Engineer: The starting design is a 72-residue minibinder against the core-binding domain of tyrosine recombinase XerC 2 from Ralstonia nicotianae. How does it sit?

Target: LVLTRYMEAHFEALLVTGYSADTVRARRISIRRFIVWCEERGIAQPADVTRAVLERYQRHLFYYRKPNGAPLTLGSQHGALAPLKTWFKWLA

Starting binder: SSVFENLSKSEIEKAIKETKKAKKAKSSSEELAKKLVEVFGPDNYFLFFFDYGELLVDNDKDELIKEFEKEL

Modelled complex:
């Protein structure tokens, strides 16, 4: 819940500075998946979201397999990580 | 502070060699990534991808070689 509130504040800042609604929507999906992953592991506060946590999430994405058995492409892995790296920098 | 602190010069030279081979063969980013996992090992590959993954995704092999050569 706390992470979700910080995510919403981040998106309001992006919209005010001129990011498109489509960009914000795509970033919301990526960040929301990360927040769920964090909460399942007891990572609930912004201060707990460290570089090490992001690196662990990257390993999770690398080994993730879709229901059809296929891995995520490198583009999908990077696309999921890039908004998080920006959001993590904003939270600092 | 960088992944290169964990890599030997031999590993960096091997990464350059594999990237040059991938450039000549016009290999995909995924094919090169597999080679880099073998060269660096998985832990160092993940640190590399965290900081330099954009170059790999964009298939920018010339820029990758340039970044590796800085560390020799």
């Amino acid at each position: 819940l706390v992470l979700t509130r910080y995510m919403e504040a981040h998106f309001e800042a992006l919209l005010v500075t001129g990011y498109s609604a489509d960009t914000v929507r795509a970033r919301r999906i990526s960040i929301r998946r990360f927040i769920v992953w964090c909460e399942e592991r007891g990572i609930a506060q912004p201060a707990d979201v460290t570089r090490a946590v992001l690196e662990r999430y990257q390993r999770h994405l690398f080994y993730y397999r879709k229901p059809n058995g296929a891995p995520l492409t490198l583009g999908s892995q990077h696309g999921a990580l890039a908004p998080l790296k920006t959001w993590f920098k904003w939270l600092a | 502070s960088s992944v290169f602190e964990n890599l030997s010069k031999s590993e960096i030279e091997k990464a350059i060699k594999e990237t040059k081979k991938a450039k000549k063969a016009k290999s995909s980013s995924e094919e090169l990534a597999k080679k880099l996992v073998e060269v660096f090992g998985p832990d160092n590959y993940f640190l590399f991808f965290f900081d330099y993954g954009e170059l790999l995704v964009d298939n920018d092999k010339d820029e990758l070689i340039k970044e590796f050569e800085k560390e020799l």

Analyst: Every structure and binding effect here is a computed prediction, with no laboratory measurement behind it. The binder's third helix lays Y45, F46, F49 and F50 across a mostly helical target surface, and its D51 pairs with target R51. Binder E30 and A33, from the second helix, join L56 and V57 around target L74.

Engineer: Binder Y45 rests on target F62, and F49 on target Q58, L74, Q77, H78 and L81. Is Y45M/F49E a downgrade?

Analyst: Yes, a large predicted downgrade, with no reliable pose. Burying a carboxylate among leucines is probably costly, though losing the Y45 ring may contribute.

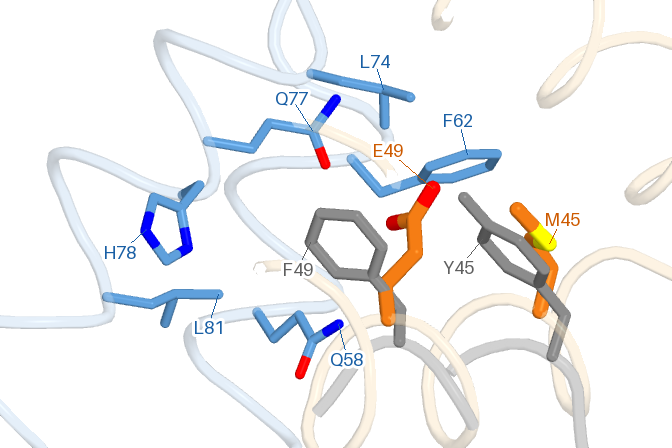
Y45M/F49E near target F62, L74, H78 and L81, with old side chains gray, new ones orange and target residues blue. Throughout, dashed lines are the polar contacts of just the one model drawn; the discussion ignores those that don't recur across predictions.

Engineer: Binder E30 touches target L74 and hydrogen-bonds to its backbone. F46 lies against target Q58, R59, F62 and Y63. Is the binder improved by E30D/F46L?

Analyst: It appears so in the predictions, and this becomes the parent sequence. D30 keeps the hydrogen bond. L46 loses Y63 but keeps the rest, including a backbone hydrogen bond to Q58. The shorter side chains may fit more easily, but neither can be credited alone.

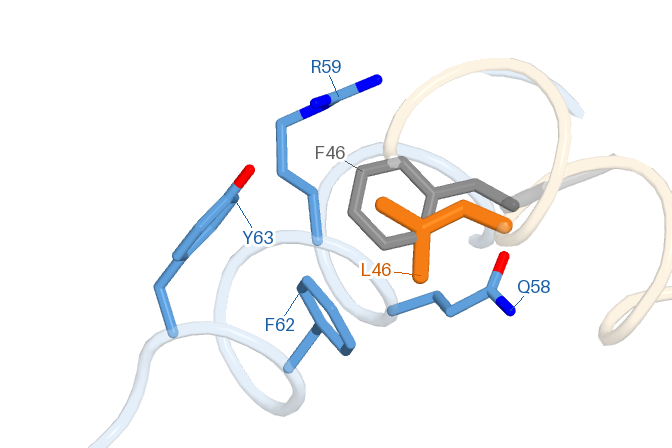
F46L beside target Q58, R59, F62 and Y63.

Engineer: Binder D30 bonds to the target's L74 backbone, and D51 forms a salt bridge with target R51. Is D30F/D51Y likely to hurt?

Analyst: Yes, it is predicted to hurt badly, and no convincing complex emerges. Phenylalanine cannot make that hydrogen bond, and tyrosine lacks the charge for the bridge, so either loss could be responsible.

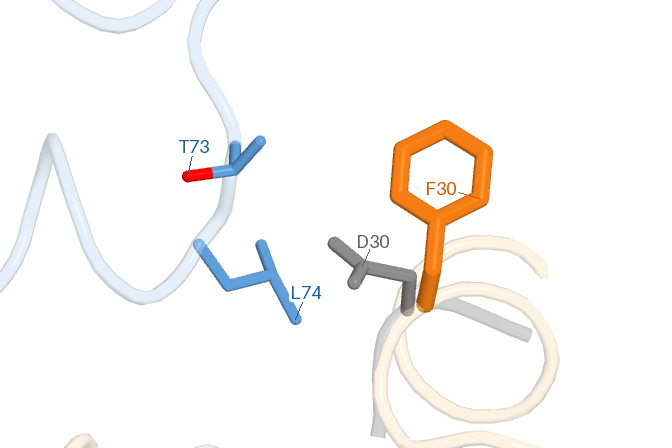
D30F beside target T73 and L74.

Engineer: Binder F49 now touches target L74, Q77 and H78, while V57 covers L74, G75 and H78. How would binding shift with F49Y/V57I?

Analyst: It is expected to weaken. Y49 retains only L74 and I57 loses G75, although binder E54 gains a salt bridge to target K85. The added hydroxyl and methyl may be too much for a close fit.

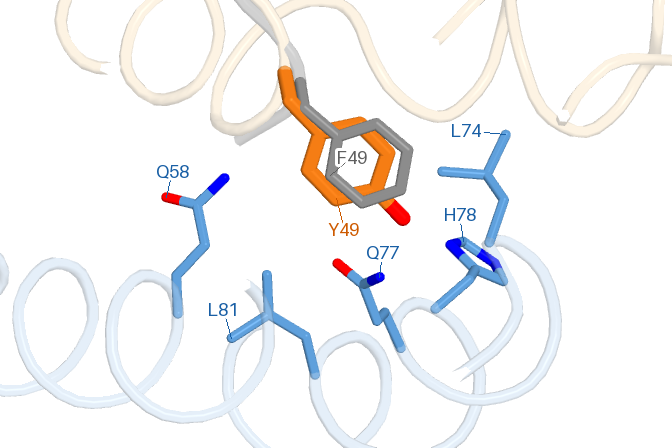
F49Y among target Q58, L74, Q77, H78 and L81.

Engineer: Binder L46 sits against target Q58, R59 and F62, and D51 pairs with target R51. Briefly: L46Y/D51S and binding?

Analyst: Severely impaired, by prediction, with no dependable placement. The starting design accommodates a ring at 46, so I suspect the lost charge at 51, though the tyrosine hydroxyl could also interfere.

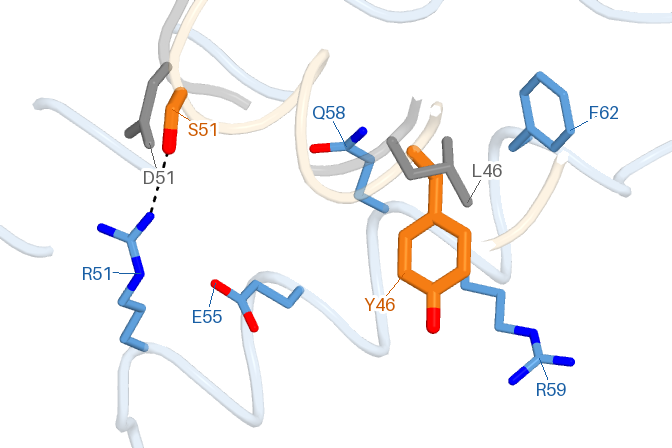
L46Y/D51S near target R51, Q58, R59 and F62.

Engineer: Binder F49 meets target L74, Q77 and H78. F50 contacts target R51, L54, E55, Q58 and K85, its backbone bonding to K85. What's the likely effect of F49E/F50R?

Analyst: A large predicted loss, leaving the pose uncertain. Charges replace the central hydrophobic pair, and the arginine may be repelled by target R51 and K85.

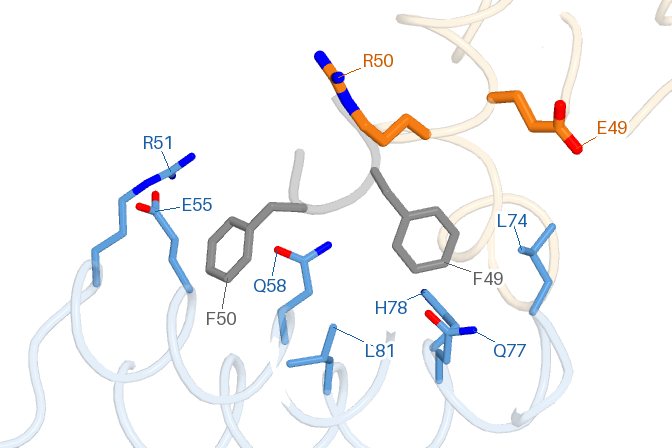
F49E/F50R overlaid on the parent's pose, near target R51, E55, L74 and H78.

Engineer: Binder D30 bonds to target L74, Y45 touches F62, F50 occupies the patch around target L54, and binder E54 touches H78. Should D30K/Y45K/F50V/E54M count as a downgrade?

Analyst: Yes, a steep computed downgrade, without a trustworthy pose. Valine probably underfills the space F50 occupies, but the other mutations blur the cause.

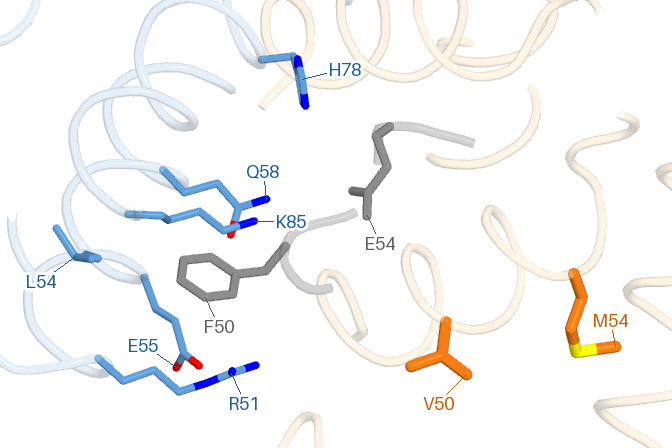
F50V/E54M overlaid on the parent's pose, near target R51, L54, H78 and K85.

Engineer: Binder F49 and V57 both lean on target L74 and H78. Does F49M/V57P improve the binder?

Analyst: It appears not; predicted binding worsens. The pose shifts, M49 only grazes target Q58 and K85, and P57 has no lasting contact. Methionine may lack the ring's shape, and proline may distort the helix.

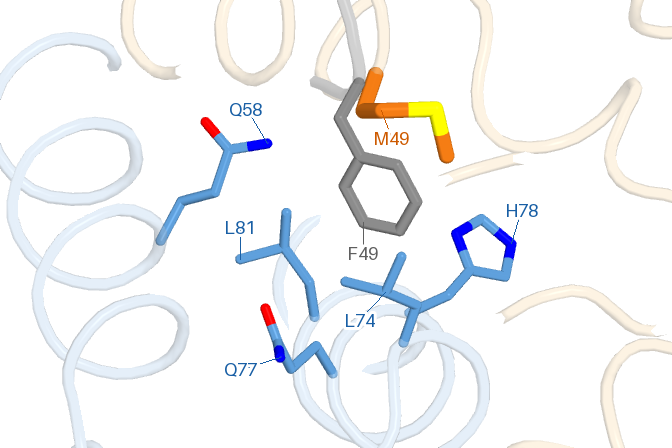
F49M among target Q58, L74, Q77, H78 and L81.

Engineer: Binder A33 rests on target L74, and P42 just brushes target Y63. Is A33G/P42E likely to hurt the interaction?

Analyst: No, it is predicted to help, and both mutations enter the parent sequence. E42 forms a salt bridge with target R59, lies against F62 and Y63, and hydrogen-bonds to Y63. G33 hardly reaches L74, while binder D30 gains contact with target T73. The glutamate's reach and charge are the likelier cause, though it is not tested alone.

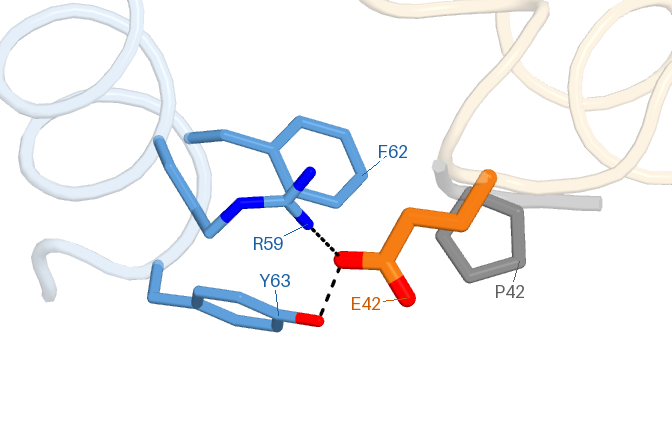
P42E beside target R59, F62 and Y63.

Engineer: Binder D43 also pairs with target R59, and E54 now only skims target H78. How would D43M/E54D shift binding?

Analyst: It would likely weaken, by the predictions. D54 settles against H78, but M43 makes no stable contact. The lost salt bridge plausibly outweighs that gain.

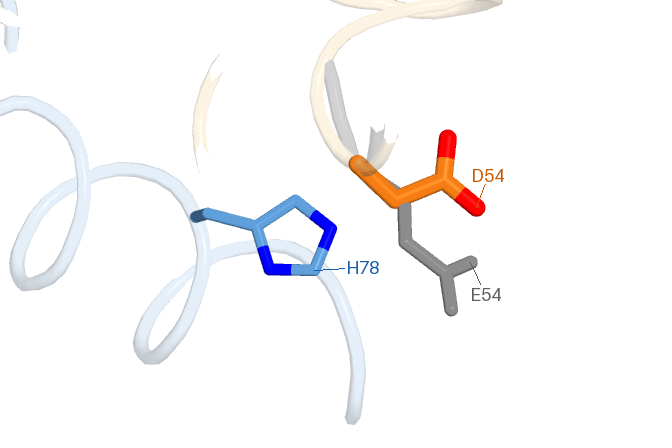
E54D beside target H78.

Engineer: Binder D43 pairs with target R59, and L46 covers Q58, R59 and F62. Briefly: D43Q/L46N and binding?

Analyst: Impaired, as modelled. N46 keeps those neighbors and hydrogen-bonds to Q58, but Q43 disengages and binder E42 also loses its bridge to R59. Binder L47 gains target E55, and Q58 trades binder F50 for F49. Leaving R59 without its acidic partners probably matters.

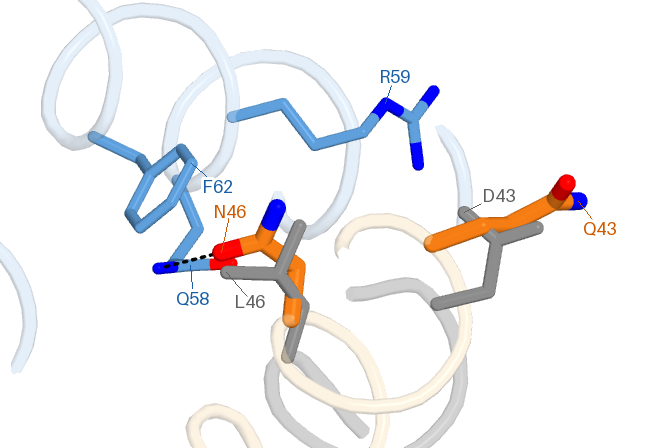
D43Q/L46N near target Q58, R59 and F62.

Engineer: Binder D30 contacts target T73 and L74, D51 pairs with target R51, E54 skims H78, and L56 touches L74. What's the likely effect of D30E/D51S/E54N/L56N?

Analyst: A major predicted loss, with no credible docked position. Removing the salt bridge and putting a polar amide against L74 are both plausible causes.

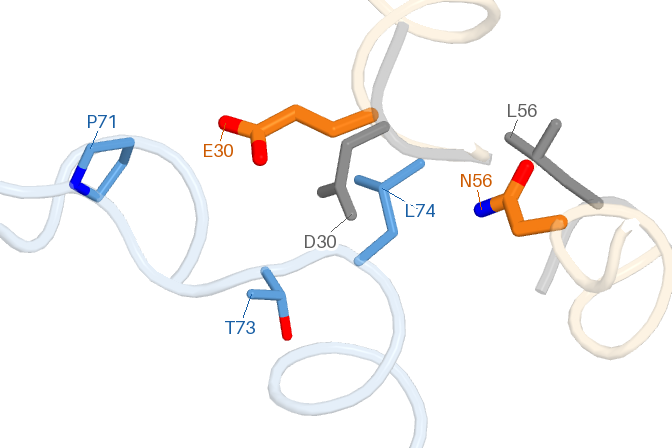
D30E/L56N overlaid on the parent's pose, near target P71, T73 and L74.

Engineer: Binder D30 holds target T73 and L74, and L46 lies on Q58, R59 and F62. Is D30E/L46S a downgrade?

Analyst: Yes, a large one in the predictions. E30 preserves the aspartate's contacts, whereas S46 has only a hydrogen bond to Q58. Binder L47, F49 and F50 pick up target E55, Q58 and L81, respectively, but that apparently cannot make up for the packing lost at 46.

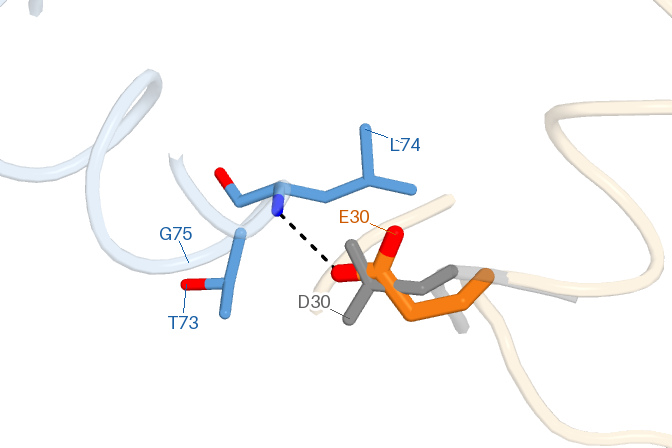
D30E beside target T73, L74 and G75.

Engineer: Binder D43 and D51 pair with target R59 and R51. L47 grazes target E55, and F49 contacts L74, Q77, H78 and L81. Is the binder improved by D43N/L47P/F49L/D51G?

Analyst: It appears not; predicted binding worsens sharply. N43, P47 and G51 make no lasting contacts, and L49 reaches only L74. Binder F50 gains target L81, but V37 loses F62, E42 its R59 bridge, and V57 loses G75. Proline and glycine may also unsettle the helix carrying the interface.

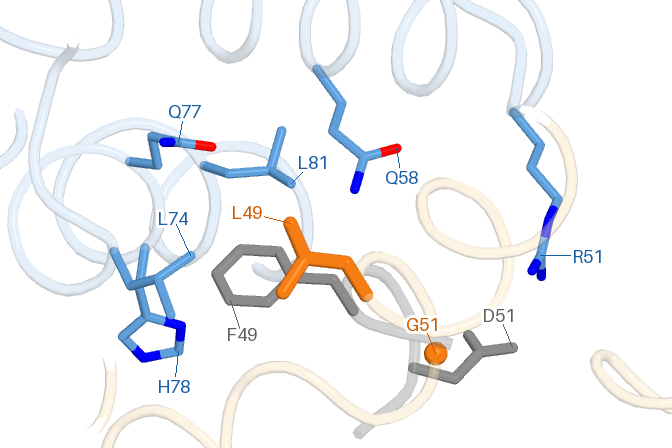
F49L/D51G near target R51, L74, H78 and L81.

Engineer: Binder E42 engages target R59, F62 and Y63, and F50 covers the patch around target L54 and E55. Is E42Y/F50D likely to hurt?

Analyst: Yes, the predicted harm is severe, and no pose is well supported. Tyrosine cannot form the salt bridge, and aspartate probably suits neither the nonpolar L54 nor the acidic E55.

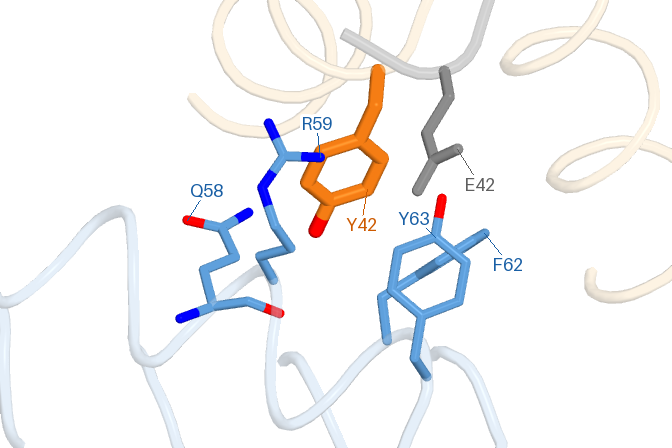
E42Y beside target Q58, R59, F62 and Y63.

Engineer: Binder D30 bonds to the target's L74 backbone, and L46 nestles against Q58, R59 and F62. How would binding shift with D30M/L46H?

Analyst: It is predicted to weaken greatly. M30 loses the hydrogen bond and scarcely meets L74. H46 hydrogen-bonds to Q58 and still touches R59 and F62, and binder F49 gains Q58. However, binder V37 and E42 lose F62, and the E42 salt bridge goes. Both ends of the interface seem to loosen.

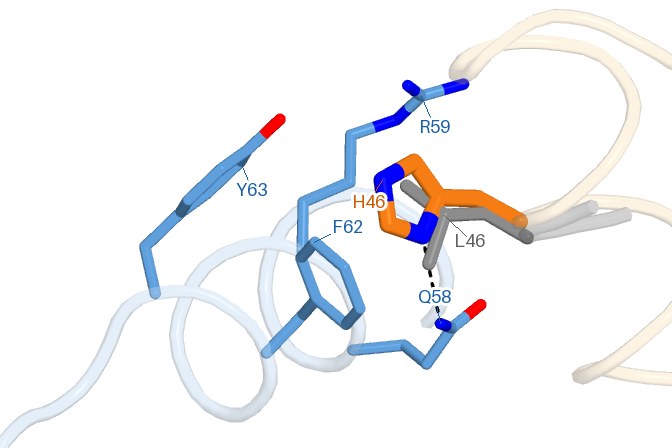
L46H beside target Q58, R59, F62 and Y63.

Engineer: Binder L36, V39 and F68 have no steady target contact, and E54 skims target H78. Briefly: L36F/V39I/E54K/F68L and binding?

Analyst: Improved, by prediction, so this becomes the parent sequence. K54 lies against H78, perhaps using its long hydrocarbon stem, while the others still make no steady contact. Contacts hardly explain the gain, since D54 also touches H78 in a mutant that fares worse. Packing within the binder may contribute.

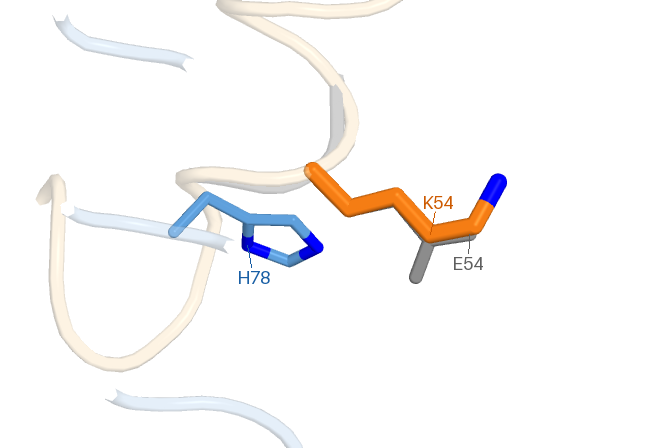
E54K beside target H78.

Engineer: Which design is best overall?

Analyst: That one, carrying E30D/A33G/L36F/V39I/P42E/F46L/E54K/F68L. It is predicted to be far better than the start, with a confidently modelled interface.

Final binder: SSVFENLSKSEIEKAIKETKKAKKAKSSSDELGKKFVEIFGEDNYLLFFFDYGKLLVDNDKDELIKELEKEL

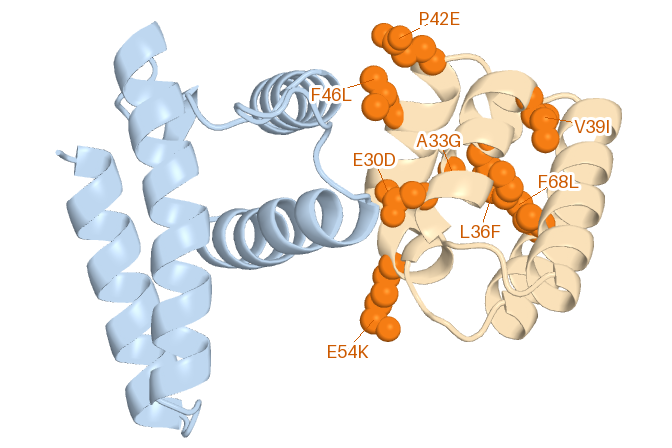
The final complex, with the target pale blue, the binder pale orange and side chains that differ from the start as orange spheres.

Engineer: What does this target want from a binder?

Analyst: The predictions favor a hydrophobic center on the binder's third helix: F49 against target L74, Q77, H78 and L81, F50 by target L54 and K85, and leucine at 46 against Q58, R59 and F62. Binder V37 and Y45 also cover F62, L56 and V57 cover L74, and K54 rests on H78.

Around that center they favor acids: binder E42 and D43 for target R59, D51 for target R51, and D30 for the L74 backbone. They disfavor replacing either central phenylalanine, especially with a charge, putting polar residues at 46, removing those acids, or adding proline at 47 or 57. Every mutant combines mutations, so each preference at a single position remains an inference.